Engineer: The target is a cupin domain-containing protein from Chloroflexota.

Target sequence: MAALPRRPFEIKPLETSGRKGADKLSESKVHLHRAADMKVEKSGSAFAALLREKGDEIRRDVFLMLAPEQTASGRLQVGYTIVYPGCTTRGHEHADREEVYYFTKGSGVMGVDGEEYQVTAGDTFYLKPGPFHTTRNTTDFPLECFWITIKVE

Starting binder: DYEENRNRTFFVLYMRIGYAELAAAVRSGDDARLRALLRRHLKSEEDVAQMAADLAAIKPYFRR

Computed backbone of the complex, before any changes:
Amino acid sequence: MAALPRRPFEIKPLETSGRKGADKLSESKVHLHRAADMKVEKSGSAFAALLREKGDEIRRDVFLMLAPEQTASGRLQVGYTIVYPGCTTRGHEHADREEVYYFTKGSGVMGVDGEEYQVTAGDTFYLKPGPFHTTRNTTDFPLECFWITIKVE
Amino acid sequence: DYEENRNRTFFVLYMRIGYAELAAAVRSGDDARLRALLRRHLKSEEDVAQMAADLAAIKPYFRR
């Protein structure tokens, strides 16, 4: 018999002012997407890897905060990435999506088609569709970024 | 699924508490300090205990 899975963690709601505002906005022409409701990318997850659940590589954690199907255009995706000290993303390219990164904390290196660009908190980094890119944390602090991709026509 | 819920929970804790405070608690080895931080955001003592254990297991991740 298989062991029963542990029940899910339950997070306390935010203090009342933020929660009430979010509920009202969700019933109007705007939507608030709570972090507690986001989708989490499991491939390459540092947290999962260190707990020996997917143990081949510690790279970064990616949190998918807004999916394209939740948007009017169907073309917008929003996420947040934490690249832990000494780690780098595997890299990928988007043939049909442009991407903007805004770095919120830390410093590191964006690699684009073999060229390297130093980045730090406060920087905005734009990528047209096509180039292969990586994000590398060369420091002892987390490198964090908010990012948006938009499918181009 | 349990793995996605756990990773999402970690992210919420990370964003609410902040890296510096969370890392200091984990690196100190002070279980009571870590549990006190988690207790602010998790509903049950069972959840607090489990997340504290998970965070301690990834202590090298908190390099400061």

Analyst: All structures and binding effects here are computed, not measured.

Engineer: The first trial changes binder phenylalanine 11 to tryptophan and lysine 43 to arginine. Phe11, in the first helix, rests against target Ala35, Met38, Phe63, Tyr80 and Ile82. Lys43, in a loop, touches target Glu10, Ile11 and Lys12. Do these edits weaken the binder's hold?

Analyst: Yes, the predicted hold is reduced. Trp11 keeps the same partners, while Arg43 loses target Ile11. The larger ring may fit less comfortably, but the contacts don't single out either edit.

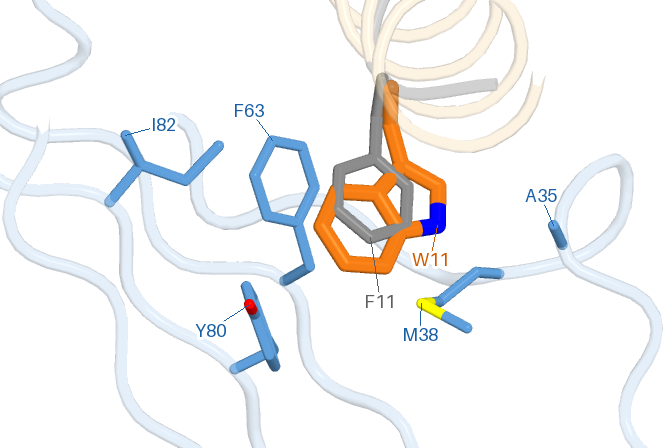
Binder phenylalanine 11 to tryptophan, with the old side chain gray, the new one orange, and target Ala35, Met38, Phe63, Tyr80 and Ile82 blue. Only one of the repeated predictions is pictured each time, with dashes for its possible hydrogen bonds; the discussion ignores those that don't recur across predictions.

Engineer: Judge tyrosine 61 to tryptophan. Binder Tyr61, in the fourth helix, touches target Ala46, Leu50, Ile58 and Tyr84. Does binding drop?

Analyst: No, predicted binding holds steady. Trp61 trades target Ala46 and Ile58 for Pro142, apparently an even hydrophobic exchange. Tyrosine stays.

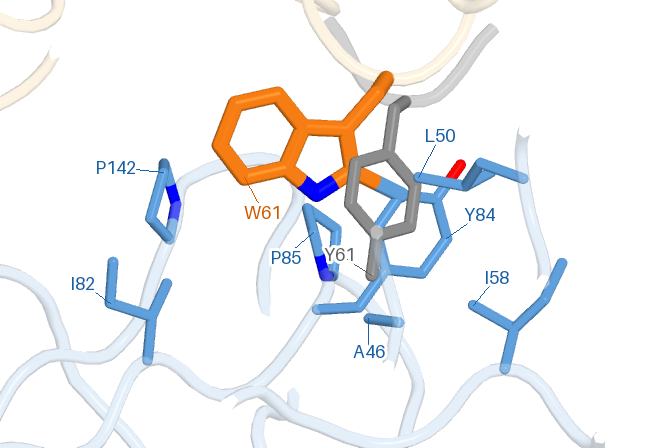
Binder tyrosine 61 to tryptophan, near target Ala46, Leu50, Ile58, Tyr84 and Pro142.

Engineer: Next are tyrosine 14 to leucine and aspartate 54 to asparagine. Binder Tyr14 lies against target Ile82 and hydrogen-bonds to Glu144, while binder Asp54 touches target Phe47. Before I order this, does it hurt binding?

Analyst: Yes, modelled binding suffers. Leu14 hardly reaches its former partners, and Asn54 shifts to target Leu51. Losing tyrosine's reach and hydroxyl is a plausible cause, though neither edit is tested alone.

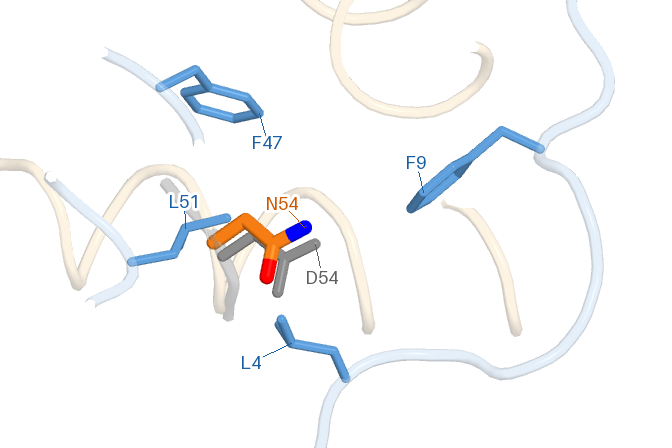
Binder aspartate 54 to asparagine, near target Phe9, Phe47 and Leu51.

Engineer: In the binder's first helix, Thr9 touches target Phe9 and Ile11, and Phe10 meets target Phe47. What's the outcome of threonine 9 to tryptophan with phenylalanine 10 to leucine?

Analyst: A large predicted reduction. No reliable bound arrangement emerges, so there are no new contacts to read. Crowding at 9 or the loss of an aromatic ring at 10 could be responsible.

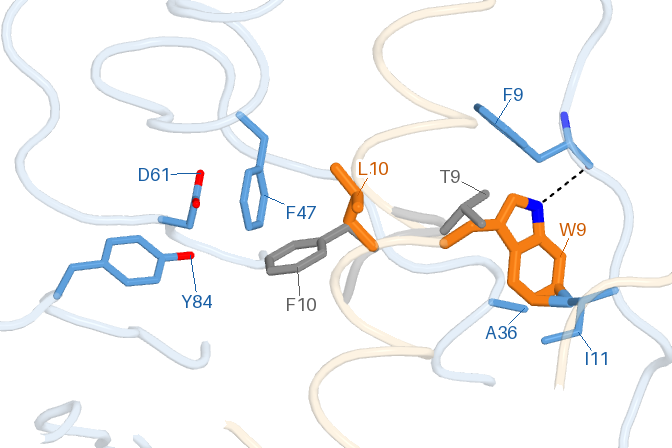
Binder threonine 9 to tryptophan and phenylalanine 10 to leucine, near target Phe9, Ile11 and Phe47.

Engineer: Evaluate phenylalanine 11 to valine with arginine 40 to glutamate. Binder Phe11 occupies the patch around target Phe63, while binder Arg40 only grazes target Lys12. Better, worse or equivalent?

Analyst: A worse binder, by prediction. Val11 keeps target Phe63 and meets Val40 and Asp61, but loses Ala35, Met38, Tyr80 and Ile82. Binder Glu40 remains peripheral, so an underfilled hydrophobic patch seems the likelier cause.

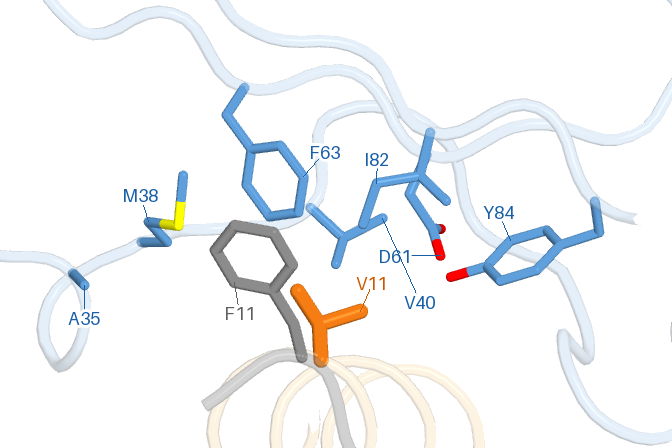
Binder phenylalanine 11 to valine, near target Met38, Val40, Asp61, Phe63 and Ile82.

Engineer: Quick check on asparagine 7 to glutamate, where the binder's first helix touches target Val40. Gain, loss or wash?

Analyst: A predicted loss. Glu7 adds contact with target Phe47 and hydrogen bonds to Ser45 and the Ala48 backbone, but sits close to target Asp61. Repulsion between the acids probably outweighs those additions.

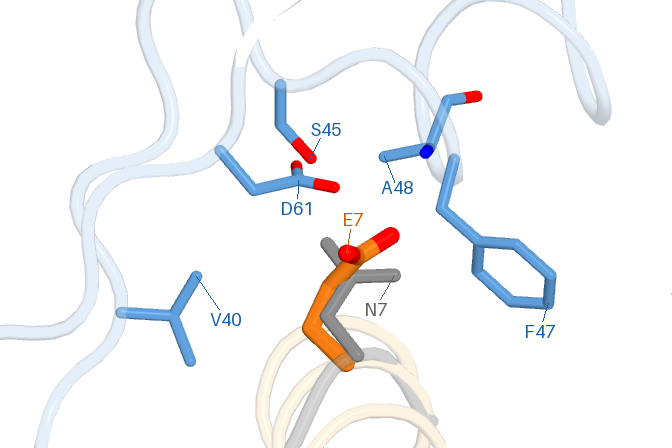
Binder asparagine 7 to glutamate, near target Val40, Ser45, Phe47, Ala48 and Asp61.

Engineer: Binder Ser44, in a loop, hydrogen-bonds to target Arg7. Binder Glu46 forms a salt bridge with that arginine and a backbone hydrogen bond to target Arg6. Does serine 44 to glutamate with glutamate 46 to aspartate loosen the hold?

Analyst: No, the computed hold is essentially unaffected. Glu44 touches target Arg7 without the hydrogen bond, while Asp46 pairs with both arginines. The polar changes may cancel, and neither edit is kept.

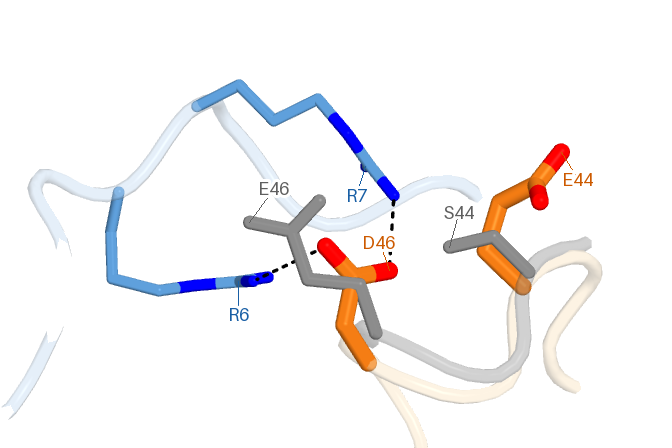
Binder serine 44 to glutamate and glutamate 46 to aspartate, beside target Arg6 and Arg7.

Engineer: Judge arginine 6 to isoleucine with tyrosine 61 to valine. Binder Arg6 touches target Phe9, Phe47 and Leu51 and pairs with Glu53. Binder Tyr61 still meets target Ala46, Leu50, Ile58 and Tyr84. Does binding fall?

Analyst: No, it is predicted to stay level. Ile6 retains only the target phenylalanines, and Val61 only target Ile58 and Tyr84. The lost contacts seem dispensable, unless the edits offset each other. Neither carries forward.

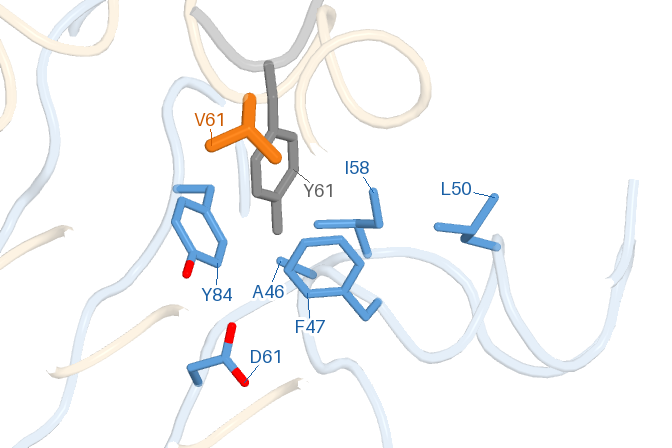
Binder tyrosine 61 to valine, near target Ala46, Leu50, Ile58 and Tyr84.

Engineer: Before I order tyrosine 61 to leucine, at that same hydrophobic patch, does it hurt binding?

Analyst: No, it is predicted to help, and this becomes the best design so far. Leu61 keeps target Ala46, Leu50 and Tyr84 but loses Ile58. Elsewhere, binder Glu3 pairs with target Arg52, and binder Asn7 reaches target Phe47. Leucine may fit more snugly than a ring while reaching further than valine, though contacts alone don't establish that.

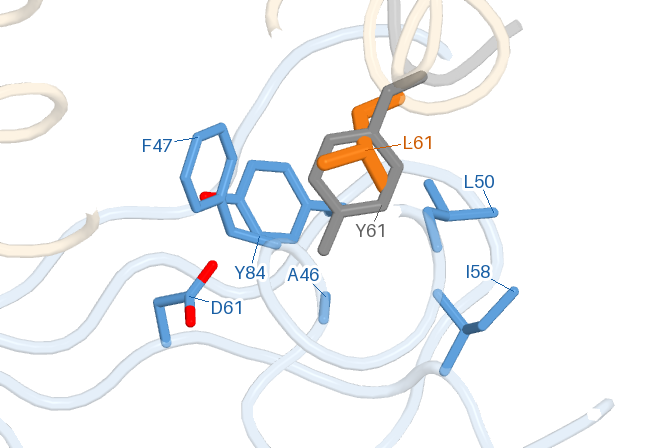
Binder tyrosine 61 to leucine, near target Ala46, Leu50, Ile58 and Tyr84.

Engineer: Binder Asn7 now touches target Val40 and Phe47 and hydrogen-bonds to Ser45. Binder Lys43 still lies along target Glu10, Ile11 and Lys12. What comes of asparagine 7 to alanine with lysine 43 to arginine?

Analyst: No meaningful predicted shift, so neither is kept. Ala7 retains the hydrophobic contacts without the hydrogen bond. Arg43 loses target Ile11 but preserves the backbone bond to Glu10, which may matter more than the side chain.

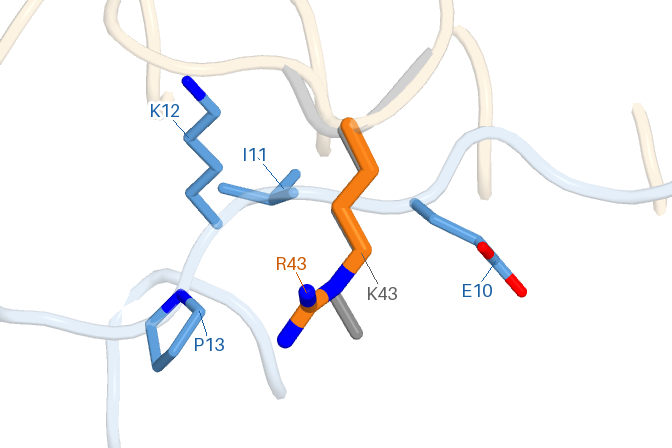
Binder lysine 43 to arginine, near target Glu10, Ile11 and Lys12.

Engineer: Evaluate phenylalanine 11 to histidine. Binder Phe11 currently touches target Ala35, Met38, Phe63 and Tyr80. Better, worse or equivalent?

Analyst: Worse, in the prediction. His11 keeps only target Met38 and Phe63. A smaller, more polar ring probably covers this hydrophobic surface poorly.

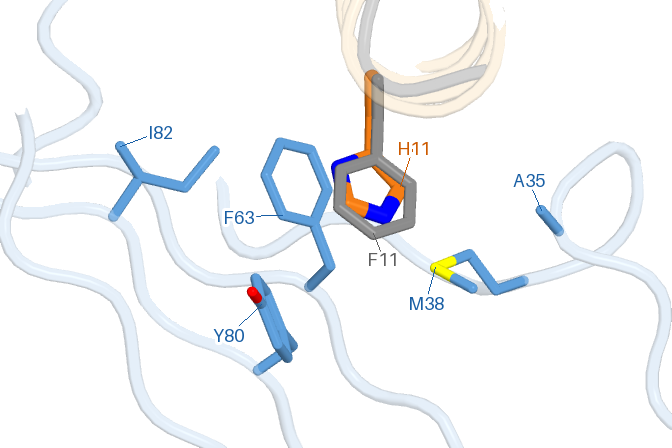
Binder phenylalanine 11 to histidine, near target Ala35, Met38, Phe63 and Tyr80.

Engineer: Quick check on phenylalanine 11 to aspartate, in that same patch, with arginine 39 to aspartate. Binder Arg39 hydrogen-bonds through its backbone to target Lys12. Gain, loss or wash?

Analyst: A large predicted loss, with no dependable placement of the binder. Burying a charge among hydrophobic residues is probably costly, although the edit at 39 may contribute.

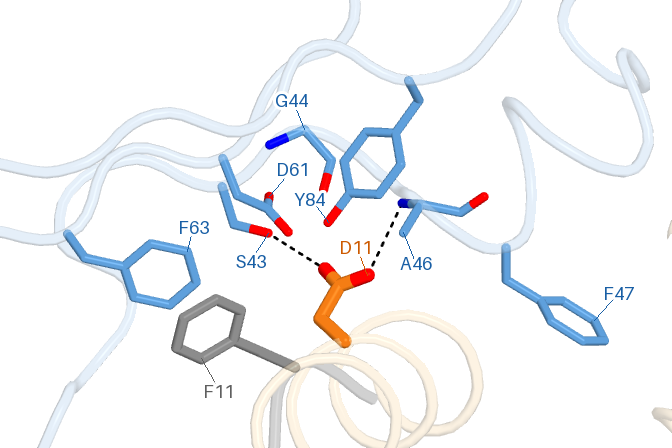
Binder phenylalanine 11 to aspartate, near target Phe47, Asp61, Phe63 and Tyr84.

Engineer: Binder Glu46 pairs with target Arg7, and binder Leu61 touches target Ala46, Leu50 and Tyr84. Does glutamate 46 to aspartate with leucine 61 to tyrosine weaken the hold?

Analyst: Yes, the modelled hold weakens. Asp46 loses the salt bridge and makes a backbone hydrogen bond to target Arg6. Tyr61 exchanges target Ala46 for Arg59. Undoing the earlier leucine gain is a likely cause.

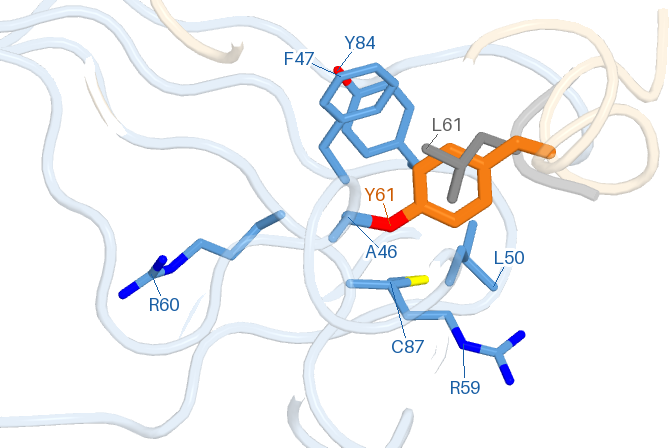
Binder leucine 61 to tyrosine, near target Ala46, Leu50, Arg59 and Tyr84.

Engineer: Judge glutamate 46 to aspartate alone, again at the salt bridge with target Arg7. Does binding drop?

Analyst: No, computed binding holds steady, and glutamate stays. Asp46 scarcely reaches target Arg6 or Arg7, so that bridge seems optional. This points to tyrosine as the cause of the previous loss.

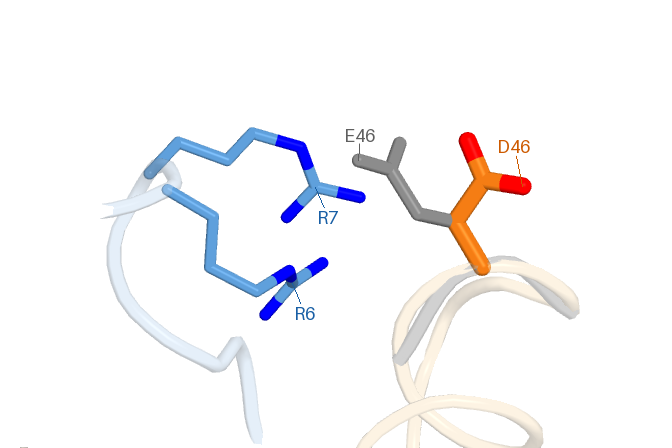
Binder glutamate 46 to aspartate, beside target Arg6 and Arg7.

Engineer: Binder Asn7 meets target Val40, Ser45 and Phe47, and binder Val12 touches target Ile11, Ala35 and Ala36. Before I order asparagine 7 to alanine with valine 12 to isoleucine, does the pair hurt binding?

Analyst: No, it is predicted to help, and both edits join the best design so far. Ala7 again gives up the bond to target Ser45, while Ile12 keeps valine's partners. Isoleucine's extra carbon may fill the space better, but it isn't tested alone.

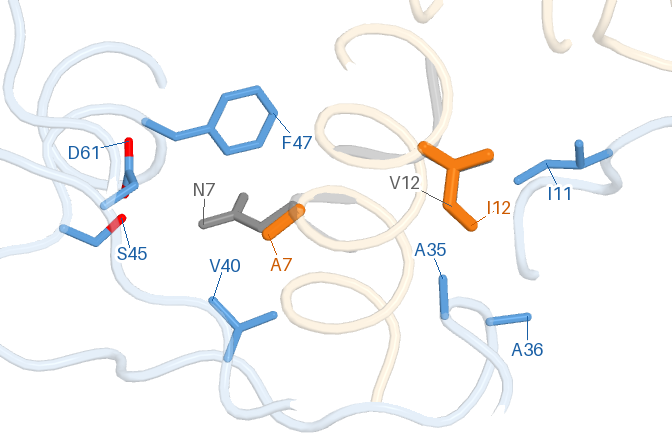
Binder asparagine 7 to alanine and valine 12 to isoleucine, near target Ile11, Ala35, Ala36, Val40 and Phe47.

Engineer: Binder Arg8 touches target Ala36, Asp37 and Met38, hydrogen-bonding to the backbone there. Binder Lys43 still meets target Glu10, Ile11 and Lys12. What's the outcome of arginine 8 to isoleucine with lysine 43 to aspartate?

Analyst: A predicted improvement, and both are kept. Ile8 gives up the hydrogen bonds and nestles against target Ala36, Met38 and Val40, plausibly a better hydrophobic match. Asp43 keeps the backbone bond and touches target Lys12, though it loses Ile11 and sits near the like-charged Glu10. Neither edit can take sole credit.

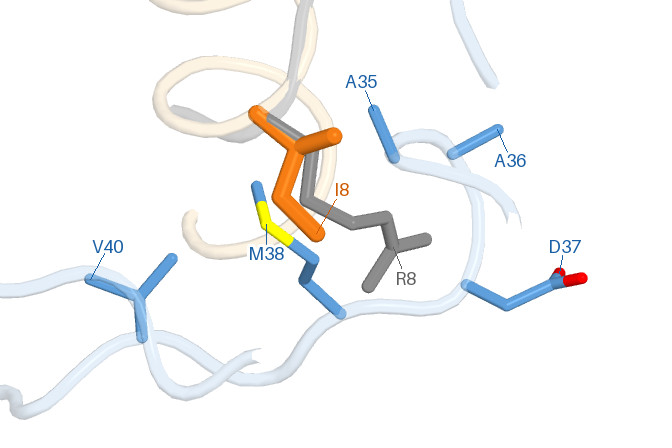
Binder arginine 8 to isoleucine, near target Ala36, Asp37, Met38 and Val40.

Engineer: Which design is best overall?

Analyst: That last one, carrying Ala7, Ile8, Ile12, Asp43 and Leu61. It is predicted to bind far better than the start, with a confidently modelled interface.

Final binder: DYEENRAITFFILYMRIGYAELAAAVRSGDDARLRALLRRHLDSEEDVAQMAADLAAIKPLFRR

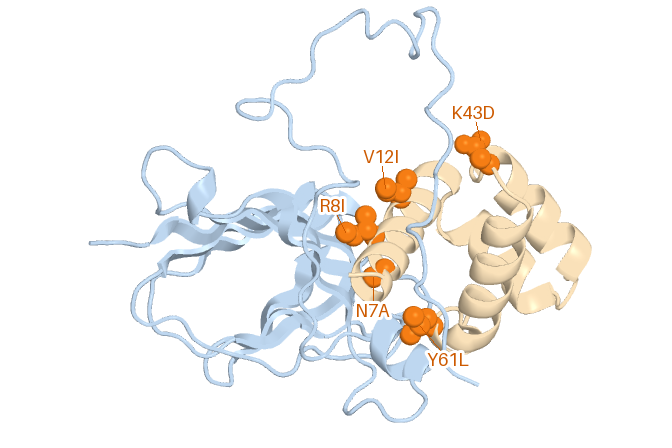
The final complex, with the target pale blue, the binder pale orange, and side chains that differ from the start as orange spheres.

Engineer: What does this target want from a binder?

Analyst: The predictions favor a well-fitted hydrophobic face on the binder's first helix. Phe11 against target Met38, Phe63 and Tyr80 beats every variant that replaces it. Around it, they favor alanine at 7 and isoleucines at 8 and 12, with Thr9, Phe10 and Tyr14 retained, though that evidence comes from paired edits. In the fourth helix, they prefer leucine at 61, against target Ala46, Leu50 and Tyr84.

The binder's backbone at 39, 41 and 43 hydrogen-bonds to target Glu10 and Lys12, while the side chains at 43, 44 and 46 appear more tolerant. The predictions argue against an acid at 7 near target Asp61, a polar or differently sized residue at 11, and combining extra bulk at 9 with loss of the ring at 10.